# Reading an antibody interface on a HicA toxin

The binder, an antibody Fv, covers an exposed strand, a neighbouring loop and a largely hydrophobic helix face on a type II toxin-antitoxin HicA family toxin from an unclassified Idiomarina. All structures and binding effects here come from computation, not from experiments.

Target: MSAKQKKLDKLLERPKTMKFKDVVSVLESVGFKVYGGGNHGKAYHPEYDVVIILADPHPKKDCKKYFINQVVNLLEELGIKEISQ

Starting design: VH: QVQLVQSGAEVKKPGSSVKVSCKASGGTFSDYSISWVRQAPGQGLEWMGGIFPGLDTTNYAQKFQGRVTITADESTSTAYMELSSLRSEDTAVYYCARAIGLVRINFDSEPDYDDIWGQGTTVTVSS VL: QSALTQPASVSASPGQSITISCTGTSSDVGRLLFVSWYQQHPGKAPKLLIFDSSNRPSGVSHRFSGSKSGNTASLTISGLQAEDEADYYCASKLRKSAYVFGTGTKVTVL

Numbering runs sequentially along each chain, with no antibody scheme. Heavy-chain CDR-H3 pairs its backbone with target Val51 and Ile53, CDR-H2 lies near target Tyr44, and the light chain faces target Glu47 to Val50 and Glu77. Each design is compared with the reference, the best so far, initially the starting design.

## Heavy-chain Asp31 to Leu and Thr57 to Trp, light-chain Lys96 to Val

Are these substitutions expected to increase affinity? No, little change is expected. Leu31 trades a salt bridge with target Lys42 for packing on target His40, Trp57 keeps contact with target Tyr44, and Val96 loses the bridge to target Glu47. New packing may offset the lost charge pairs.

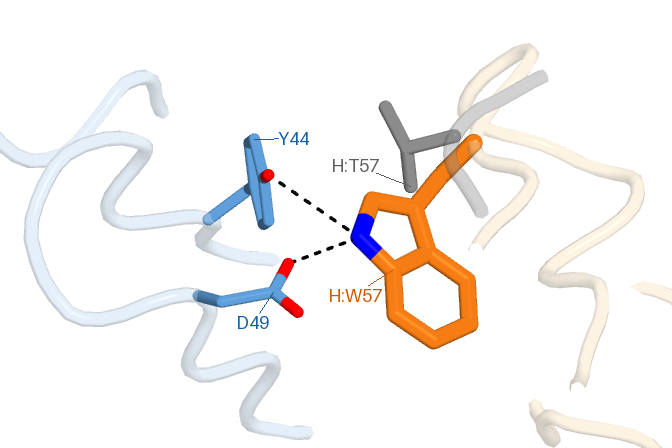
Heavy-chain Thr57 to Trp near target Tyr44 and Asp49, with the old side chain gray, the new orange and the target blue. In every panel, a dashed line is a polar contact in that particular model; the text counts only contacts that most of the models share.

## Heavy-chain Leu102 to Ile and Asn106 to Phe

How is binding predicted to respond? It is essentially unchanged. Ile102 rests on target Val51 as leucine does. Asn106 only grazes the target, whereas Phe106 meets target Ile53, without evident benefit.

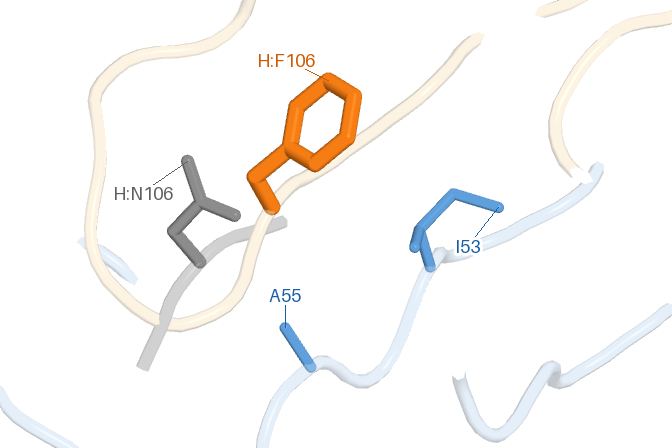
Heavy-chain Asn106 to Phe beside target Ile53 and Ala55.

## Heavy-chain Leu55 to Phe, light-chain Leu33 to Glu

What affinity change is expected? A decrease. Phe55 keeps target Tyr35 and Tyr44 and adds Lys33 and Val34. Light-chain Glu33 loses leucine's packing on target Glu77, perhaps through charge repulsion, though either substitution could be responsible.

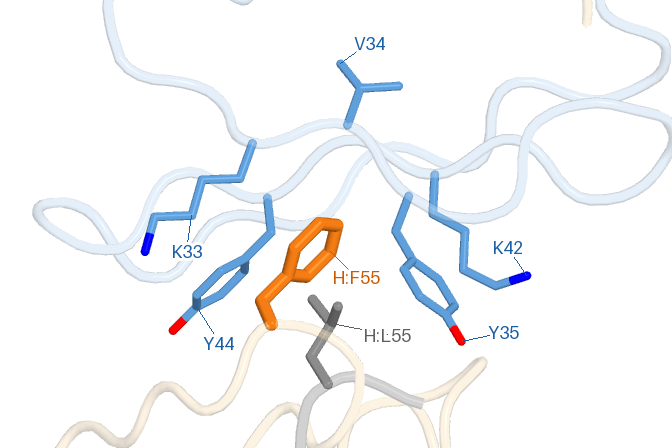
Heavy-chain Leu55 to Phe among target Lys33, Val34, Tyr35 and Tyr44.

## Light-chain Lys96 to Glu

Is this charge reversal expected to raise affinity? No, it should stay about level. The salt bridge to target Glu47 fades to a glancing contact, suggesting that it contributes little.

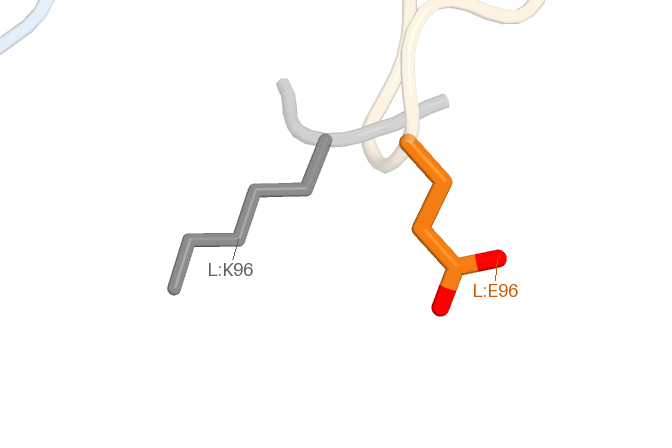
Light-chain Lys96 to Glu, with the old binder laid onto the new pose and no target residue close enough to draw.

## Light-chain Arg31 to Gly

What is the predicted effect on binding? Hardly any. Glycine gives up arginine's packing and salt bridge with target Glu77. Light-chain Lys68 also pairs with that glutamate, which may make arginine dispensable.

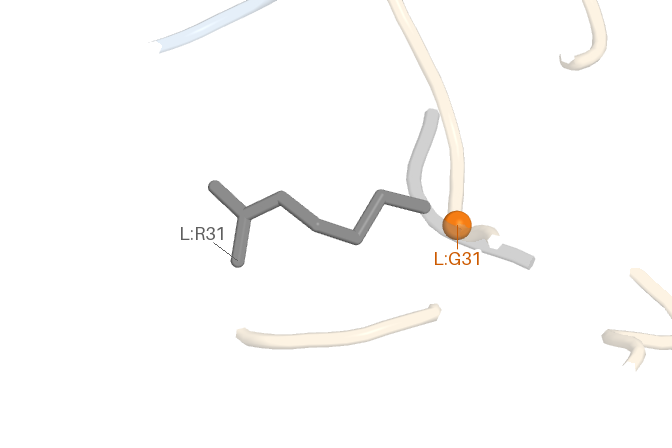
Light-chain Arg31 to Gly, with the old binder overlaid on the new pose and no target residue near enough to show.

## Heavy-chain Asp31 to Ala, Asp108 to Pro and Pro111 to Leu

What is the expected change in affinity? A decrease. Ala31 loses the bridge to target Lys42, while positions 108 and 111 lose faint contacts with target Tyr66 and Gln70. Heavy-chain Arg104 also leaves target Ile53. Because proline restricts the backbone, relocating it may reshape CDR-H3.

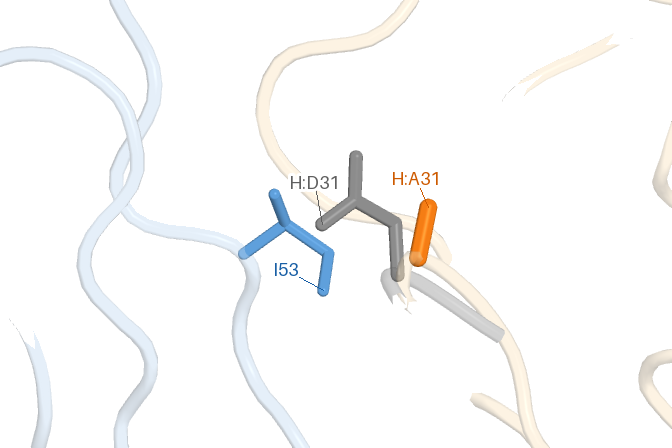
Heavy-chain Asp31 to Ala near target Ile53, with the old binder laid onto the new pose.

## Heavy-chain Asp108 to Lys

Is lysine expected to strengthen binding? No real change is expected. Both residues merely brush target Tyr66, so charge seems unimportant here.

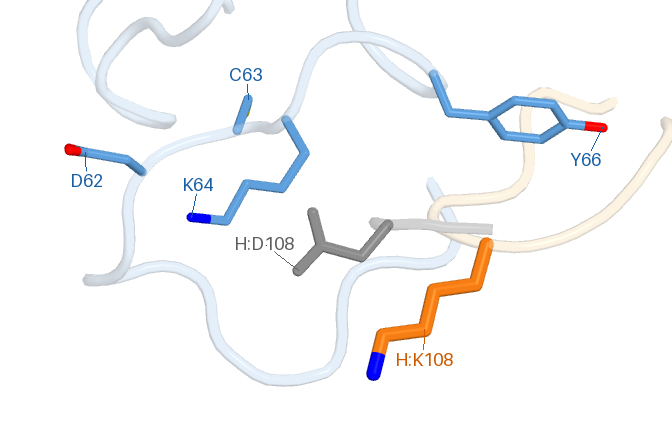
Heavy-chain Asp108 to Lys near target Asp62, Lys64 and Tyr66.

## Heavy-chain Phe52 to Val, Gly101 to Phe and Ile105 to Phe

How does predicted binding fare? It stays much the same. Val52 keeps target Val51 but loses Lys42, and Phe101 only skims target Asp49. Phe105 retains isoleucine's contacts with target Ile52, Phe67, Gln70 and Val71, adding Leu54 and Leu74. This greasy patch appears to accept a ring, although the combination gains nothing.

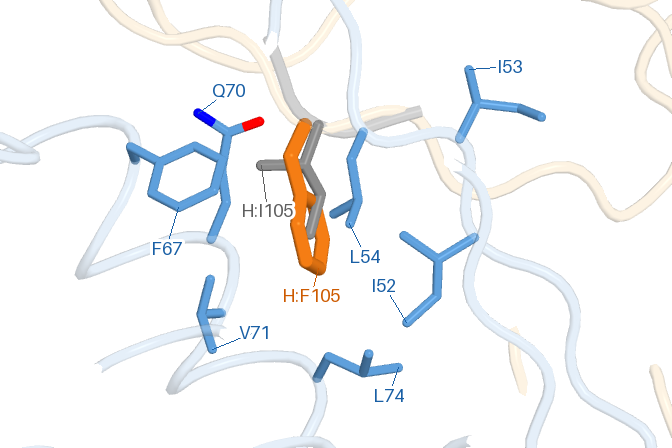
Heavy-chain Ile105 to Phe among target Ile52, Leu54, Phe67, Val71 and Leu74.

## Heavy-chain Leu55 to Arg and Asn106 to Lys, light-chain Lys93 to Gln

What affinity change is expected here? A decrease. Arg55 abandons target Tyr35 and Tyr44. Gln93 loses lysine's hydrogen bond to the target Tyr48 backbone and its packing on Asp49 and Val50. These losses plausibly outweigh a new backbone hydrogen bond from Lys106 to target Gln70.

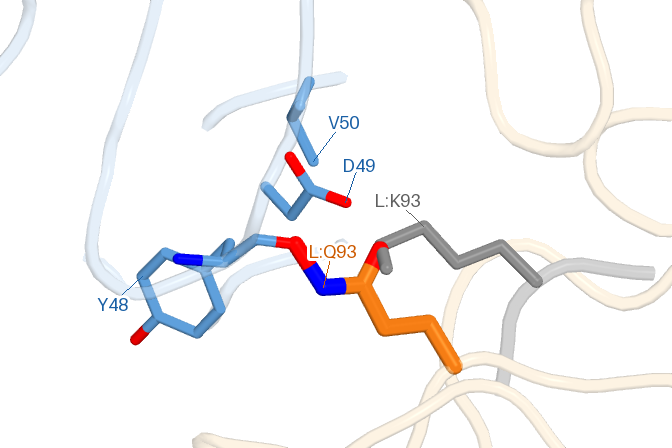
Light-chain Lys93 to Gln beside target Tyr48, Asp49 and Val50.

## Heavy-chain Phe52 to Tyr and Val103 to Phe

Are these aromatics expected to increase affinity? No, it should barely move. Tyr52 adds target Ile53 to its contacts, and Phe103 shifts from target Val50 to Ile52 and Leu74. The backbone pairing survives, perhaps explaining the tolerance.

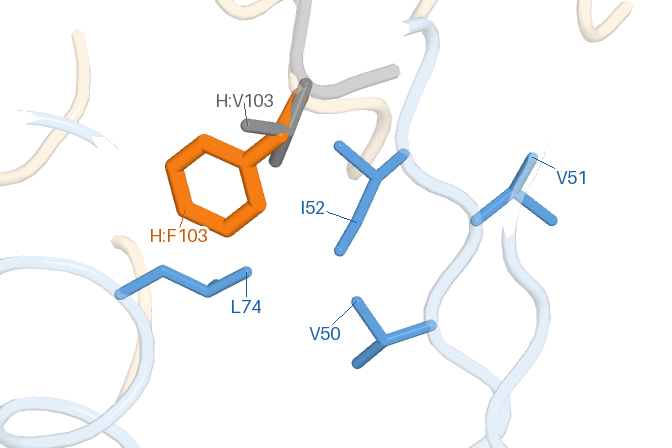
Heavy-chain Val103 to Phe near target Val50, Ile52 and Leu74.

## Heavy-chain Thr57 to Val

How is binding predicted to change? It improves, and this design becomes the reference. Both residues lie against target Tyr44, but valine replaces a hydroxyl with a methyl, probably suiting the ring better. Tryptophan, tried with other substitutions, brings no such gain, so compactness may matter too. Light-chain Arg95 also gains contact with target Tyr48.

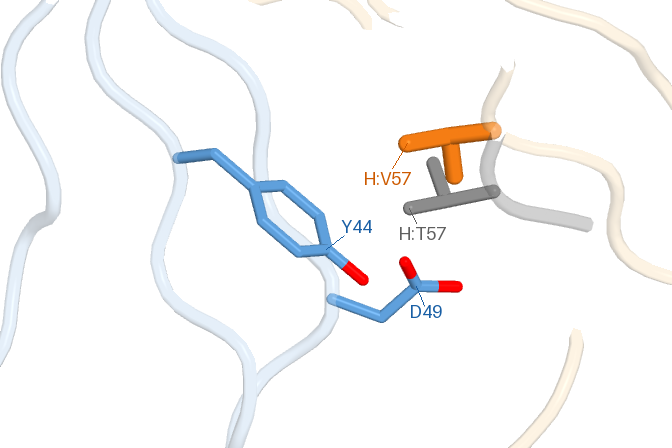
Heavy-chain Thr57 to Val near target Tyr44 and Asp49.

## Heavy-chain Leu102 to Phe, Arg104 to Val and Phe107 to Asn

What is the expected affinity change? An increase, so the new reference carries these substitutions along with Val57. Phe102 moves from target Val51 and Ile53 to Asp49, while Val104 stays on Ile53. Where Phe107 packs on target Phe20, Asp56 and Phe67, Asn107 keeps Phe67 and hydrogen-bonds with Ile53, Ala55 and Tyr66. Heavy-chain Val103 gains a backbone bond to target Asp49. Longer strand pairing may explain the gain, but no substitution is isolated here.

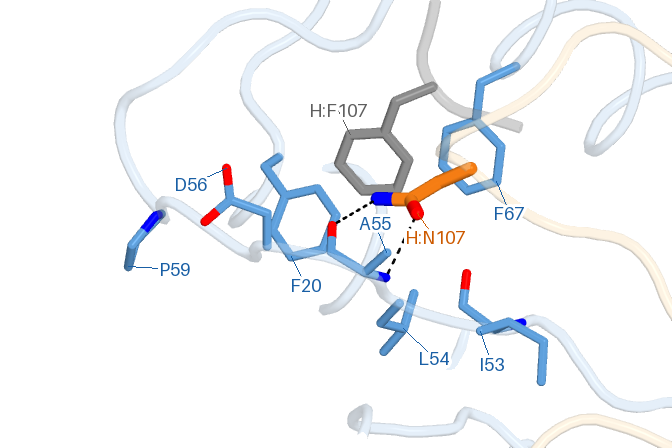
Heavy-chain Phe107 to Asn among target Phe20, Ile53, Ala55 and Phe67.

## Heavy-chain Gly54 to Asn and Asn107 to Ser, light-chain Phe34 to Ala

Is affinity expected to rise? No, a large decrease is expected. Asn54 firms up a faint contact with target Lys42. Ser107 keeps bonds to target Ile53 and Ala55 but loses Tyr66. Light-chain Ala34 forfeits phenylalanine's hold on target Val50, Leu74, Glu77 and Leu78. Uncovering that mostly hydrophobic patch is a likely, though unproven, cause.

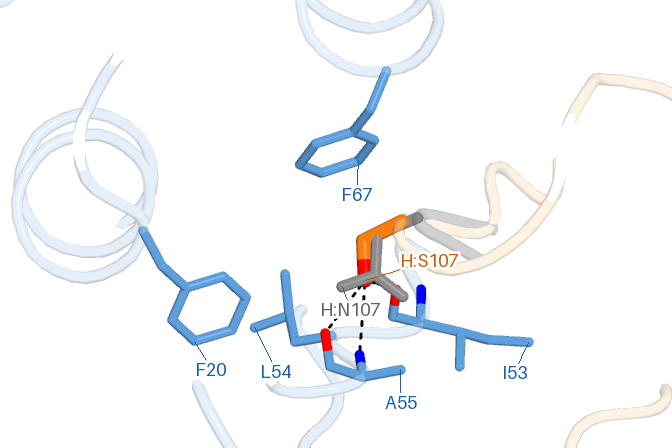
Heavy-chain Asn107 to Ser near target Ile53, Ala55 and Phe67.

## Heavy-chain Phe102 to Lys and Pro111 to Ile

What happens to predicted binding? It is strongly impaired. Lys102 scarcely reaches target Asp49, replacing the ring's packing without forming a salt bridge. Ile111 loses proline's contact with target Gln70 and may loosen the loop.

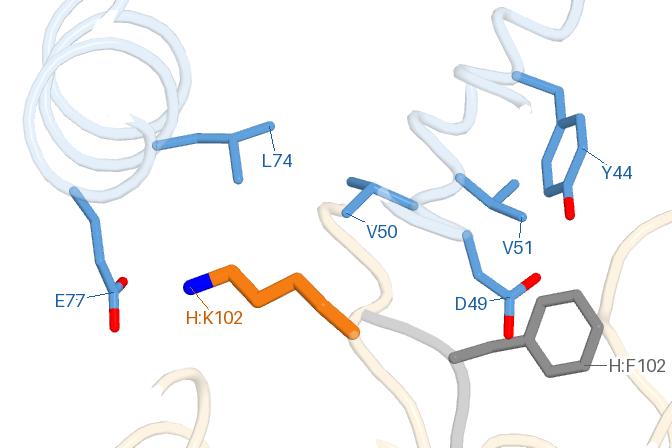
Heavy-chain Phe102 to Lys near target Tyr44, Asp49 and Val51.

## Heavy-chain Asp31 to Asn and Asn106 to Ser

What change in affinity is expected? An increase, and both substitutions join the reference. Asn31 keeps target Ile53 but gives up His40 and the Lys42 salt bridge. Ser106 also keeps Ile53 and adds a backbone hydrogen bond to target Gln70. Heavy-chain Asn59 gains a hydrogen bond to target Tyr44, and Ile105 reaches target Leu74, so the pair may let the binder settle more closely.

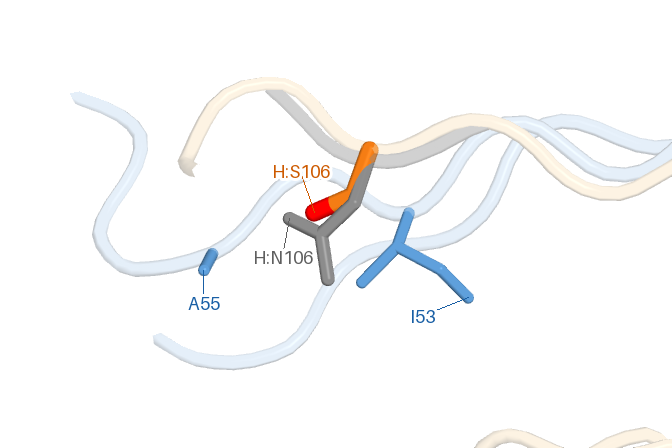
Heavy-chain Asn106 to Ser beside target Ile53 and Ala55.

## Heavy-chain Val103 to Trp, light-chain Leu32 to Tyr

Are these substitutions expected to boost affinity? No, a steep fall is expected. Trp103 preserves valine's packing on target Val50 and backbone bonds with Asp49 and Val51, while Tyr32 loses a marginal contact with target Glu77. Heavy-chain Asn59 and Ser106 lose their new hydrogen bonds, but the contacts do not fully explain so large a drop.

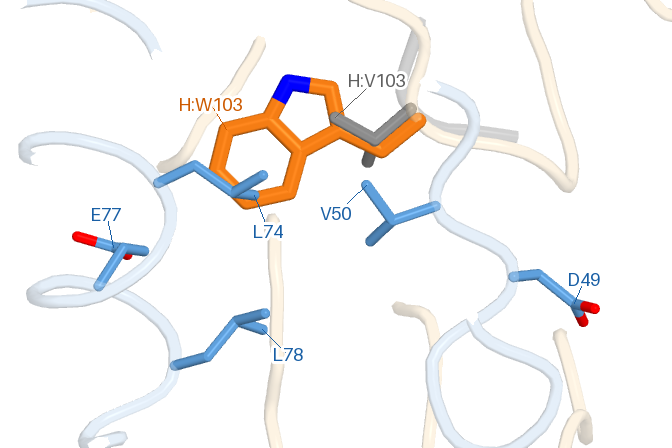
Heavy-chain Val103 to Trp among target Val50, Leu74, Glu77 and Leu78.

## Heavy-chain Phe102 to Leu

How is binding predicted to respond to this reversion? It is impaired. In the reference, phenylalanine spans target Tyr44 and Asp49, whereas leucine swaps Tyr44 for Val51. The backbone bond from heavy-chain Val103 to target Asp49 disappears too. This lone substitution supports a contribution from the ring, possibly by steadying the strand pairing.

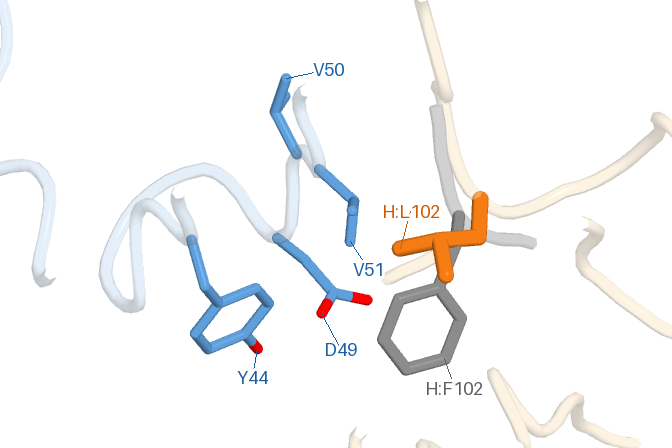
Heavy-chain Phe102 to Leu near target Tyr44, Asp49 and Val51.

## The resulting design

The best design carries heavy-chain Asn31, Val57, Phe102, Val104, Ser106 and Asn107, with the light chain unchanged. It is predicted to bind far better than the start, through a confidently modelled interface.

Final design: VH: QVQLVQSGAEVKKPGSSVKVSCKASGGTFSNYSISWVRQAPGQGLEWMGGIFPGLDVTNYAQKFQGRVTITADESTSTAYMELSSLRSEDTAVYYCARAIGFVVISNDSEPDYDDIWGQGTTVTVSS VL: QSALTQPASVSASPGQSITISCTGTSSDVGRLLFVSWYQQHPGKAPKLLIFDSSNRPSGVSHRFSGSKSGNTASLTISGLQAEDEADYYCASKLRKSAYVFGTGTKVTVL

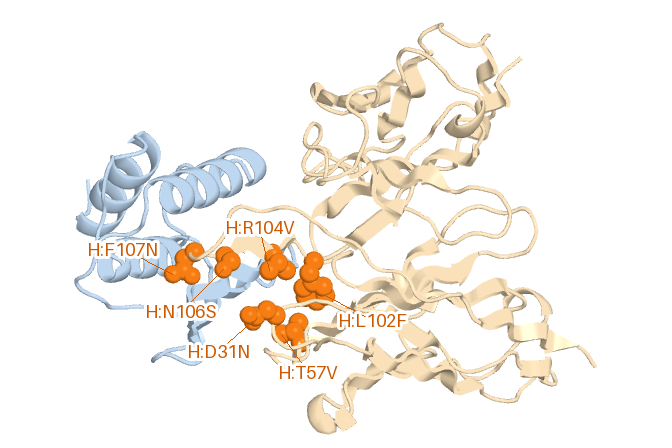
The final complex, with the target pale blue, the binder pale orange and substituted side chains as orange spheres.

## What this target wants

The predictions favor a CDR-H3 that pairs its backbone with target Asp49, Val51 and Ile53. Heavy-chain Val103 and Ile105 supply hydrophobic packing, while small polar Ser106 and Asn107 hydrogen-bond toward the helix and the strand's end. Around target Tyr44, the clearest preferences are heavy-chain Val57 and aromatic Phe102, supported by Leu55. Light-chain Phe34 covers the patch at target Val50 and Leu78, and Lys93 meets target Asp49.

Salt bridges from heavy-chain Asp31 and light-chain Arg31 and Lys96 appear dispensable, and extra bulk is no guarantee of gain. Avoid leucine at heavy-chain 102 in the final loop. On the weaker evidence of combined substitutions, also avoid positive charge at heavy-chain 55 or 102, tryptophan at 103, replacing Pro111, an acid at light-chain 33, and removing light-chain Phe34 or Lys93.